Fitting a minibinder to a heavy metal-binding domain protein

How does a small protein cover exposed hydrophobic side chains while also accommodating the charged and polar groups between them? The target here, a heavy metal-binding domain-containing protein from Cellvibrionales, presents that mixture along a helix and its neighbouring strands and loops.

Target sequence: MPFITDAQFADRTILRTIGVVQGSTVRSKSLPAELSSDHVTLPGAELVTFTADLSEARSQAVDRMKIQAFIQGANAVVSTHFNTSMIDLGATEILVYGTAVIVASPTI

Starting minibinder, 79 residues: SSDKERLRRLKAMKEEEYEKNRKAYERKGLEDKYKEFMALLDELIEDDESVNEYMDKNPEKMDRMFYLNDEMFEVIFGN

Predicted starting complex, target first:
Amino acid sequence: MPFITDAQFADRTILRTIGVVQGSTVRSKSLPAELSSDHVTLPGAELVTFTADLSEARSQAVDRMKIQAFIQGANAVVSTHFNTSMIDLGATEILVYGTAVIVASPTI
Amino acid sequence: SSDKERLRRLKAMKEEEYEKNRKAYERKGLEDKYKEFMALLDELIEDDESVNEYMDKNPEKMDRMFYLNDEMFEVIFGN
């Protein structure tokens, strides 16, 4: 299922607008092993475990949004947006939302 | 849950679309794909877990359902 940040495809006509869809996940904040209390991390170094975890969380949120679009009869999502929020107790919410649509097959 | 109710409505809509377009499904050879899609949809509806949990555990089934759905859109909006 295609999803895009723009409001329309260059090569696909929107036949129907269904409505807003969203997917989210909340991940607990846990210290990776490389950031234990006795560890010193160089300034500006990549936190590889956090990068991997947040990437998985974004993919999960996107899949949940696509599932919501699918169950409402859509075949695409347009005008997608991502939001990352810290919530209480150091948990992180990843939210993605967009407009579920029915699009025609690509022309030519 | 409301997701399961929406899926039951989607199922009913897909059944109605199939019945209205039987000749087009036969002509394009999509009857077996329709049956596969409906079987996957029934598994999703009948599973005890949430839709999100089922699809998280079954990413290949999610991808297959999206693919089959796209094939059936060709019957409705294609010539």

Every structure and outcome here comes from computation, not from an assay. In the starting complex, binder helix 1 lies against target I71, helix 2 reaches target F70, and helix 3 meets target Q60, R64 and I67. Helix 4 runs from the target's helix to its strands. Each variant is made from the running best and compared with it.

R6Y, in binder helix 1, makes predicted affinity fall sharply. Arginine lies against target I71 and Q72, whereas tyrosine reaches only I71, and nearby binder D3 loses its hydrogen bond to target Q68. A rigid ring may suit this partly polar edge less well than a long, flexible side chain.

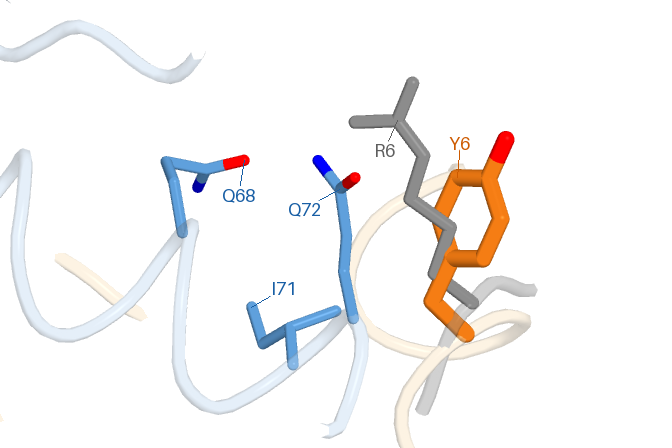
R6Y near target Q68, I71 and Q72, with the old side chain in gray, the new one in orange and target residues in blue. Here and below, any dashes link polar atoms that lie close in one sampled model; the text follows the consensus of the predictions, so the two can differ.

R6Q+N52I underperforms in silico. Glutamine keeps target I71 but lets go of Q72. In binder helix 3, isoleucine adds target D63 to the R64 contact that asparagine makes, but binder D56 loses its hydrogen bond to target Q60 and its salt bridge to R64. Those polar losses may outweigh the added packing.

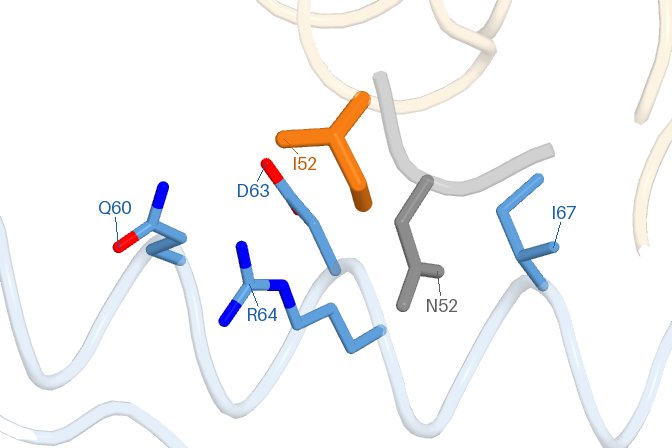
N52I beside target Q60, D63, R64 and I67.

With L7D+D56W, predicted binding is greatly reduced. The variant cannot be placed reliably on the target, so only the old contacts offer clues. Binder L7 rests on target I71, where a carboxylate is probably unwelcome, and tryptophan cannot reproduce the salt bridge from binder D56 to target R64.

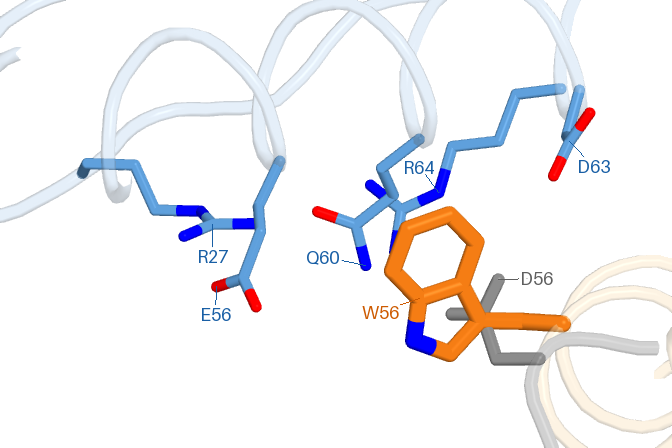
D56W, with the variant laid onto the earlier design's pose, near target Q60, D63 and R64.

N52I on its own brings a large decrease in predicted affinity. Asparagine sits against target R64, but isoleucine only grazes it, the binder shifts, and binder D3 loses its hydrogen bond to target Q68. A branched hydrocarbon seems a poor neighbour for this charged patch, though the contacts do not explain why the loss is milder alongside R6Q.

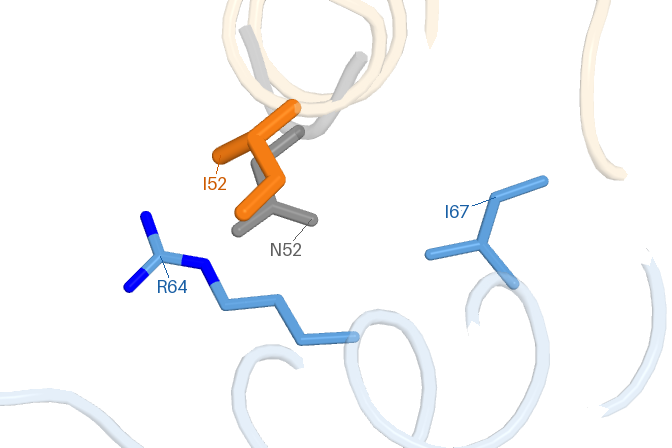
N52I with target R64 and I67.

Predicted affinity falls steeply for L10W+F37L. Binder L10 spans target F70 and I71, while tryptophan touches only F70. In helix 2, replacing phenylalanine with the smaller leucine removes another contact with that target ring. Binder L7 and L41 now reach it, but apparently do not compensate.

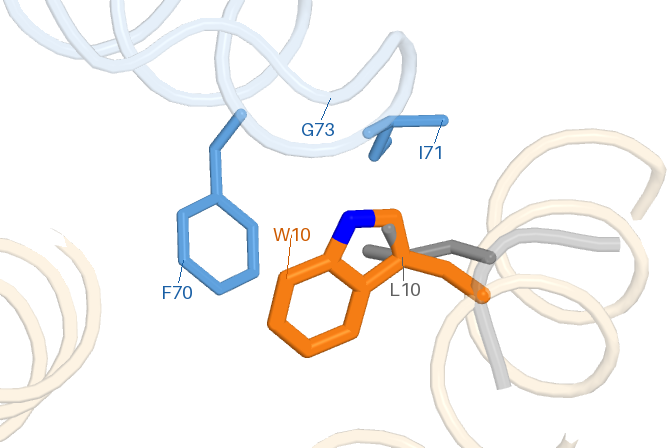
L10W next to target F70, I71 and G73.

D3V+D56T reduces predicted binding. Near the start of helix 1, valine gives up aspartate's hydrogen bond to target Q68 and its contact with I71. In helix 3, threonine still hydrogen-bonds to target Q60 but has no charge to pair with R64. Either missing carboxylate could account for the decline.

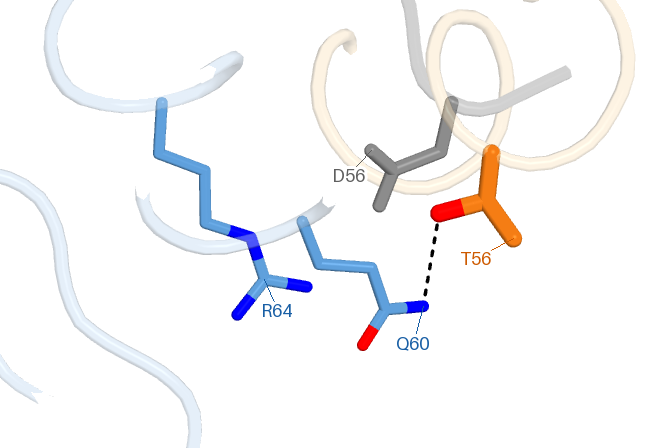
D56T alongside target Q60 and R64.

For N52D+M55Q, both in helix 3, predicted affinity decreases. Binder position 52 stays against target R64, and glutamine keeps methionine's contact with target I67 while adding a hydrogen bond to the backbone of target D63. Packing is rearranged elsewhere, with binder F66 leaving target M1. The new bond may not repay the cost of placing a polar amide against isoleucine.

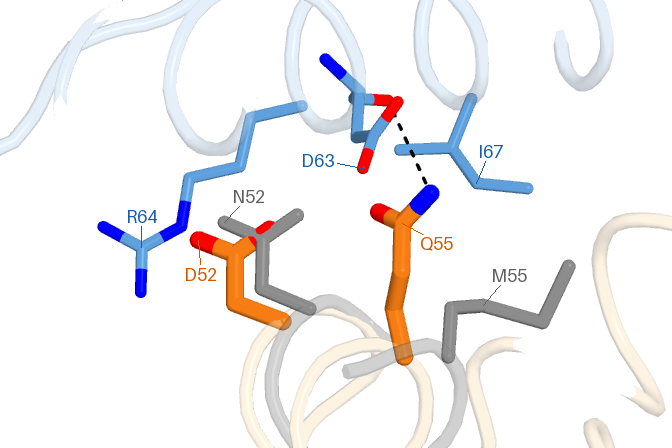
N52D+M55Q with target D63, R64 and I67.

N52E+F77I leaves predicted binding essentially unchanged. Glutamate lies against target R64 just as asparagine does. At the end of helix 4, isoleucine retains phenylalanine's contact with target L15 and trades target I102 for A104. Both mutations may be tolerated, or their effects may cancel. The starting design remains the running best.

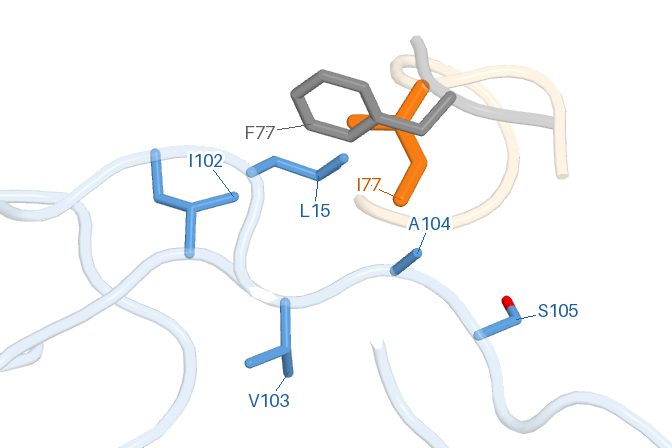
F77I among target L15, I102, A104 and S105.

M65L, in helix 4, increases predicted affinity and is carried forward. Leucine contacts target F70 as methionine does, but binder L7 and L41 now join it around the ring, and binder R6 gains a hydrogen bond to target Q68. The shorter, less flexible leucine plausibly lets the helices settle around the ring, outweighing losses that include the salt bridge from binder D56 to target R64.

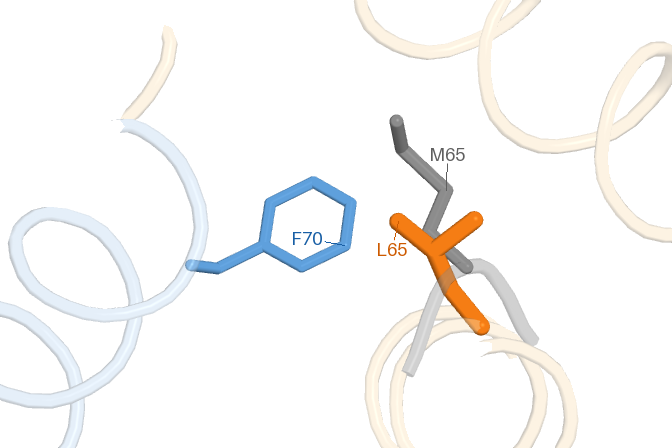
M65L beside target F70.

Against this new running best, L65F+E74R underperforms badly in silico. Phenylalanine still touches target F70, but binder L41 and F66 no longer do, which suggests that the larger side chain crowds its neighbours. Further along helix 4, arginine loses glutamate's hydrogen bond to target S105. The two effects cannot be separated here.

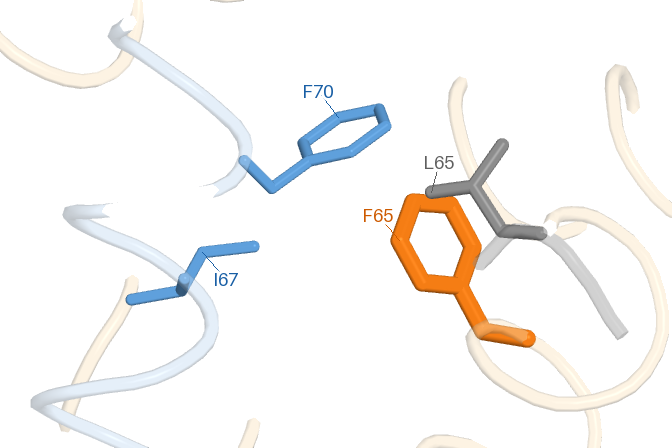
L65F with target I67 and F70.

L10I causes a large fall in predicted affinity. Locally, isoleucine adds target I71 to leucine's contact with F70. Over in helix 4, however, binder N69 loses a hydrogen bond to the backbone of target A74, and binder D70 loses its links to target R12 and N75. In this background, a small change in branching may disturb distant polar contacts.

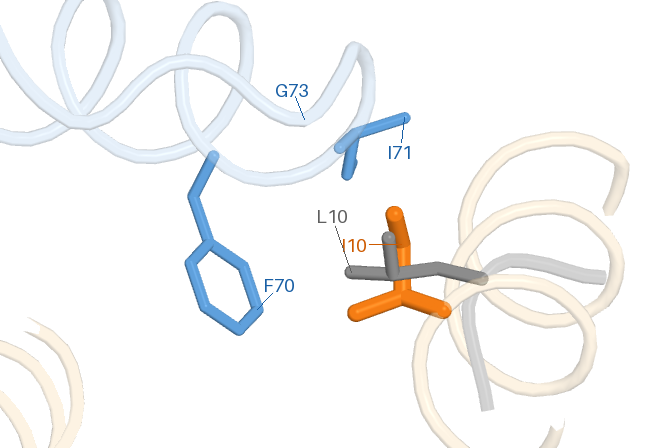
L10I near target F70, I71 and G73.

Predicted binding is much reduced by L10D+D56L. Aspartate abandons target F70, and leucine cannot keep the hydrogen bond to target Q60. The binder moves, and its D3 and R6 both lose their bonds to target Q68. The pair puts charge on a hydrophobic patch and hydrocarbon on a polar one, probably a mismatch at both sites.

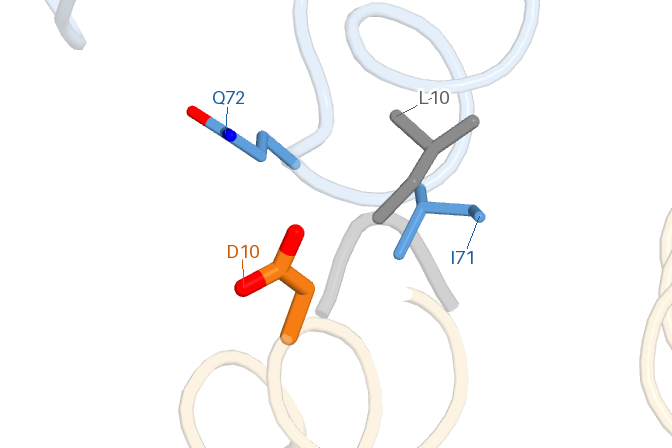
L10D near target I71 and Q72, with the old binder laid onto the new pose.

With M55W, predicted affinity falls. Methionine in helix 3 lies against target R64 and I67, while tryptophan spreads across D63, K66 and I67. Meanwhile helix 4 loses contacts, including the salt bridge from binder D70 to target R12. Making room for the bulky indole may compromise the fit elsewhere.

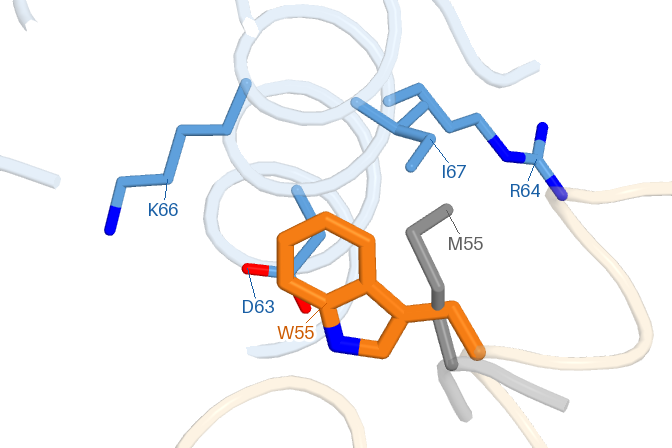
M55W among target D63, R64, K66 and I67.

F66Y+E74I improves predicted binding, and both mutations join M65L in the running best. Tyrosine preserves the ring's packing against target M1, K66 and F70, and its hydroxyl allows a hydrogen bond to the backbone of target I67. Isoleucine gives up the bond to target S105 and scarcely reaches that residue. The new backbone bond is an appealing explanation, but neither mutation is tested alone.

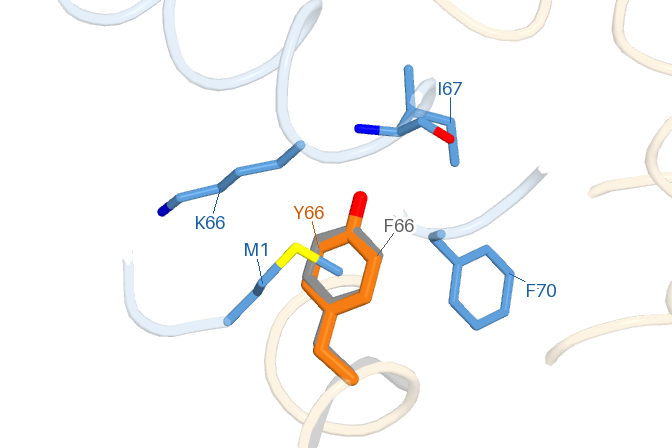
F66Y with target M1, K66, I67 and F70.

When L10I is made in this background, predicted affinity holds about steady, and the mutation is not kept. Isoleucine again touches both target F70 and I71, where leucine touches only F70, but this time no polar contacts are lost from helix 4. The cost of the swap appears to depend on the rest of the binder.

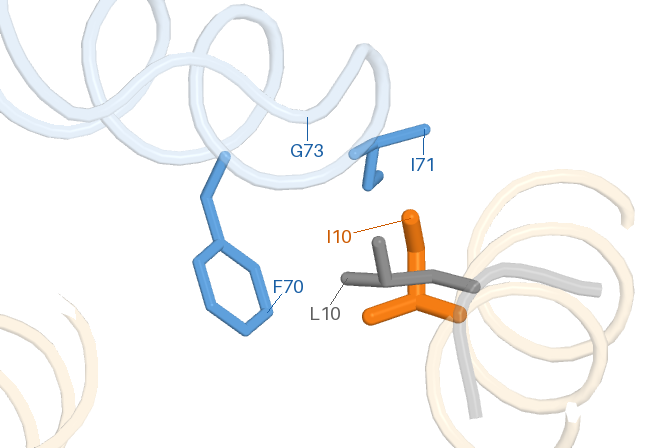
L10I alongside target F70, I71 and G73.

F37Q+D70G sharply decreases predicted affinity. Glutamine fails to maintain the contact between binder F37 and target F70. Glycine removes binder D70's salt bridge to target R12 and hydrogen bond to N75, and it generally destabilizes helices too. Lost aromatic packing and lost polar bonds may both contribute.

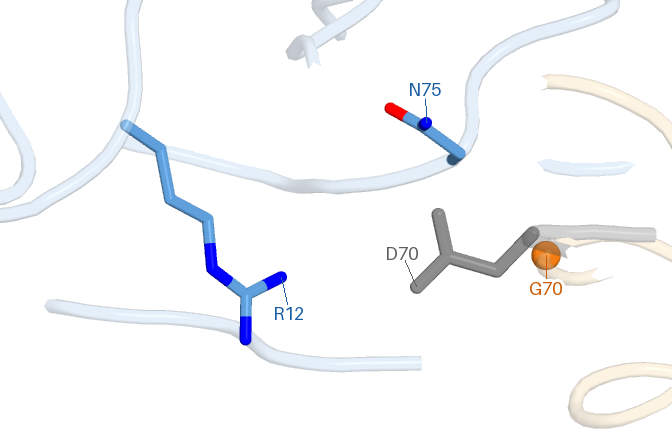
D70G beside target R12 and N75.

R6M+Y66L underperforms in silico by a wide margin. Methionine lies along target I71 and Q72 but lacks arginine's hydrogen bond to Q68. Leucine keeps only target F70, losing tyrosine's contacts with M1 and K66 and its bond to the I67 backbone. Both binder positions seem to suit side chains that combine packing with a polar tip.

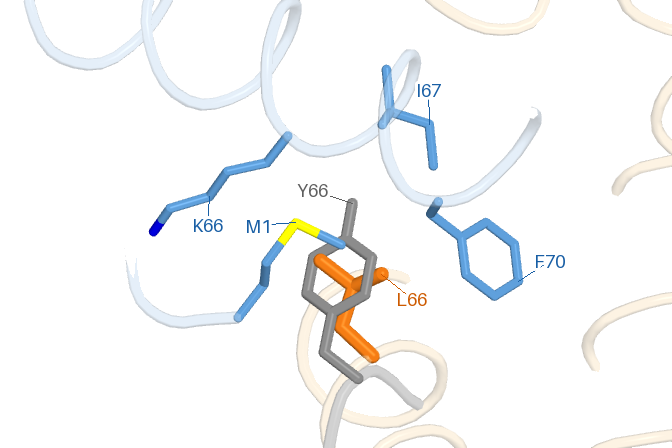
Y66L among target M1, K66, I67 and F70.

M55W, now on the tyrosine-containing design, strongly reduces predicted binding. Of methionine's target partners, R64 and I67, tryptophan keeps only I67. Binder D56 loses its hydrogen bond to target Q60, and binder Y66 its bond to the target backbone. As before, extra bulk here seems to come at the expense of polar contacts elsewhere.

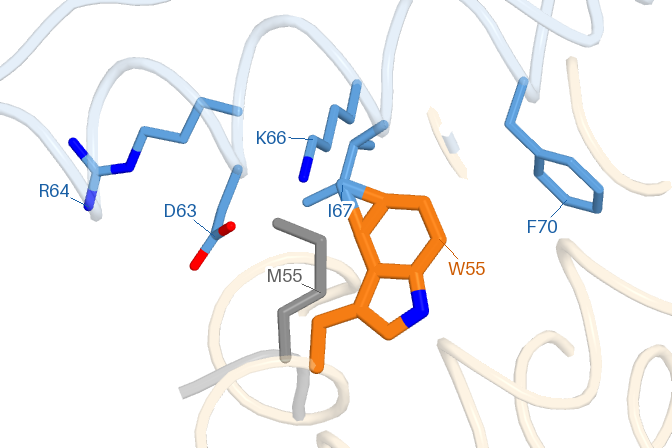
M55W near target D63, R64, K66, I67 and F70.

Predicted binding is about the same with N79E, which is not carried forward. This residue sits in the binder's C-terminal tail, where neither asparagine nor glutamate makes a lasting contact with the target, so the added charge presumably has little to act on.

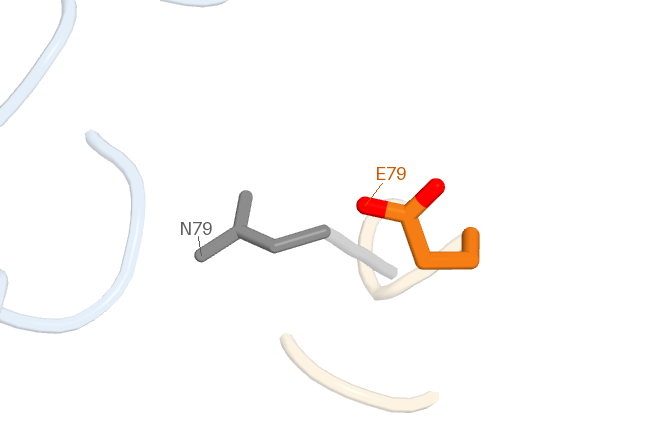
N79E, with the old binder laid onto the new pose and no target residue close enough to draw.

The best design overall is M65L+F66Y+E74I. Its predicted affinity is far above that of the starting design, and its interface is modelled with confidence.

Final sequence: SSDKERLRRLKAMKEEEYEKNRKAYERKGLEDKYKEFMALLDELIEDDESVNEYMDKNPEKMDRLYYLNDEMFIVIFGN

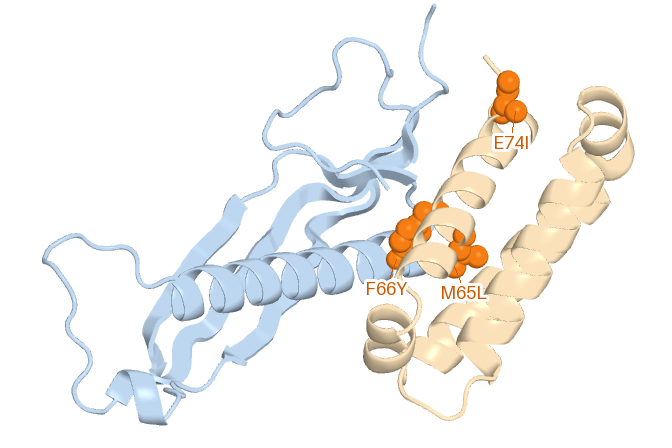
The whole final complex, with the target in pale blue, the binder in pale orange and the side chains of M65L+F66Y+E74I as orange spheres.

For this target, the predictions favor a closely fitted hydrophobic cluster around target F70, built from binder L7, L10, F37, L41, L65 and Y66. Leucine is preferred to methionine at binder position 65, the one gain traced to a single mutation. On either side, binder V51 and a flexible M55 cover target I67, while binder F73 and F77 lay hydrophobic rings on the target's strands.

Around that centre, the predictions favor matched polar groups. Binder D3 and R6 bond to target Q68, binder D56 to target Q60, binder D70 to target R12 and N75, and binder Y66 to the backbone of target I67. Binder position 52 does best with a polar side chain beside target R64, while the hydrogen bond from binder position 74 appears dispensable.

The predictions disfavor tryptophan at binder position 55, tyrosine at 6 and isoleucine at 52. Paired mutations also argue, less directly, against putting charge or extra bulk into the hydrophobic cluster and against stripping its polar rim. An added local contact is a poor guide by itself, since several variants gain one while losing hydrogen bonds elsewhere, and their predicted affinity falls.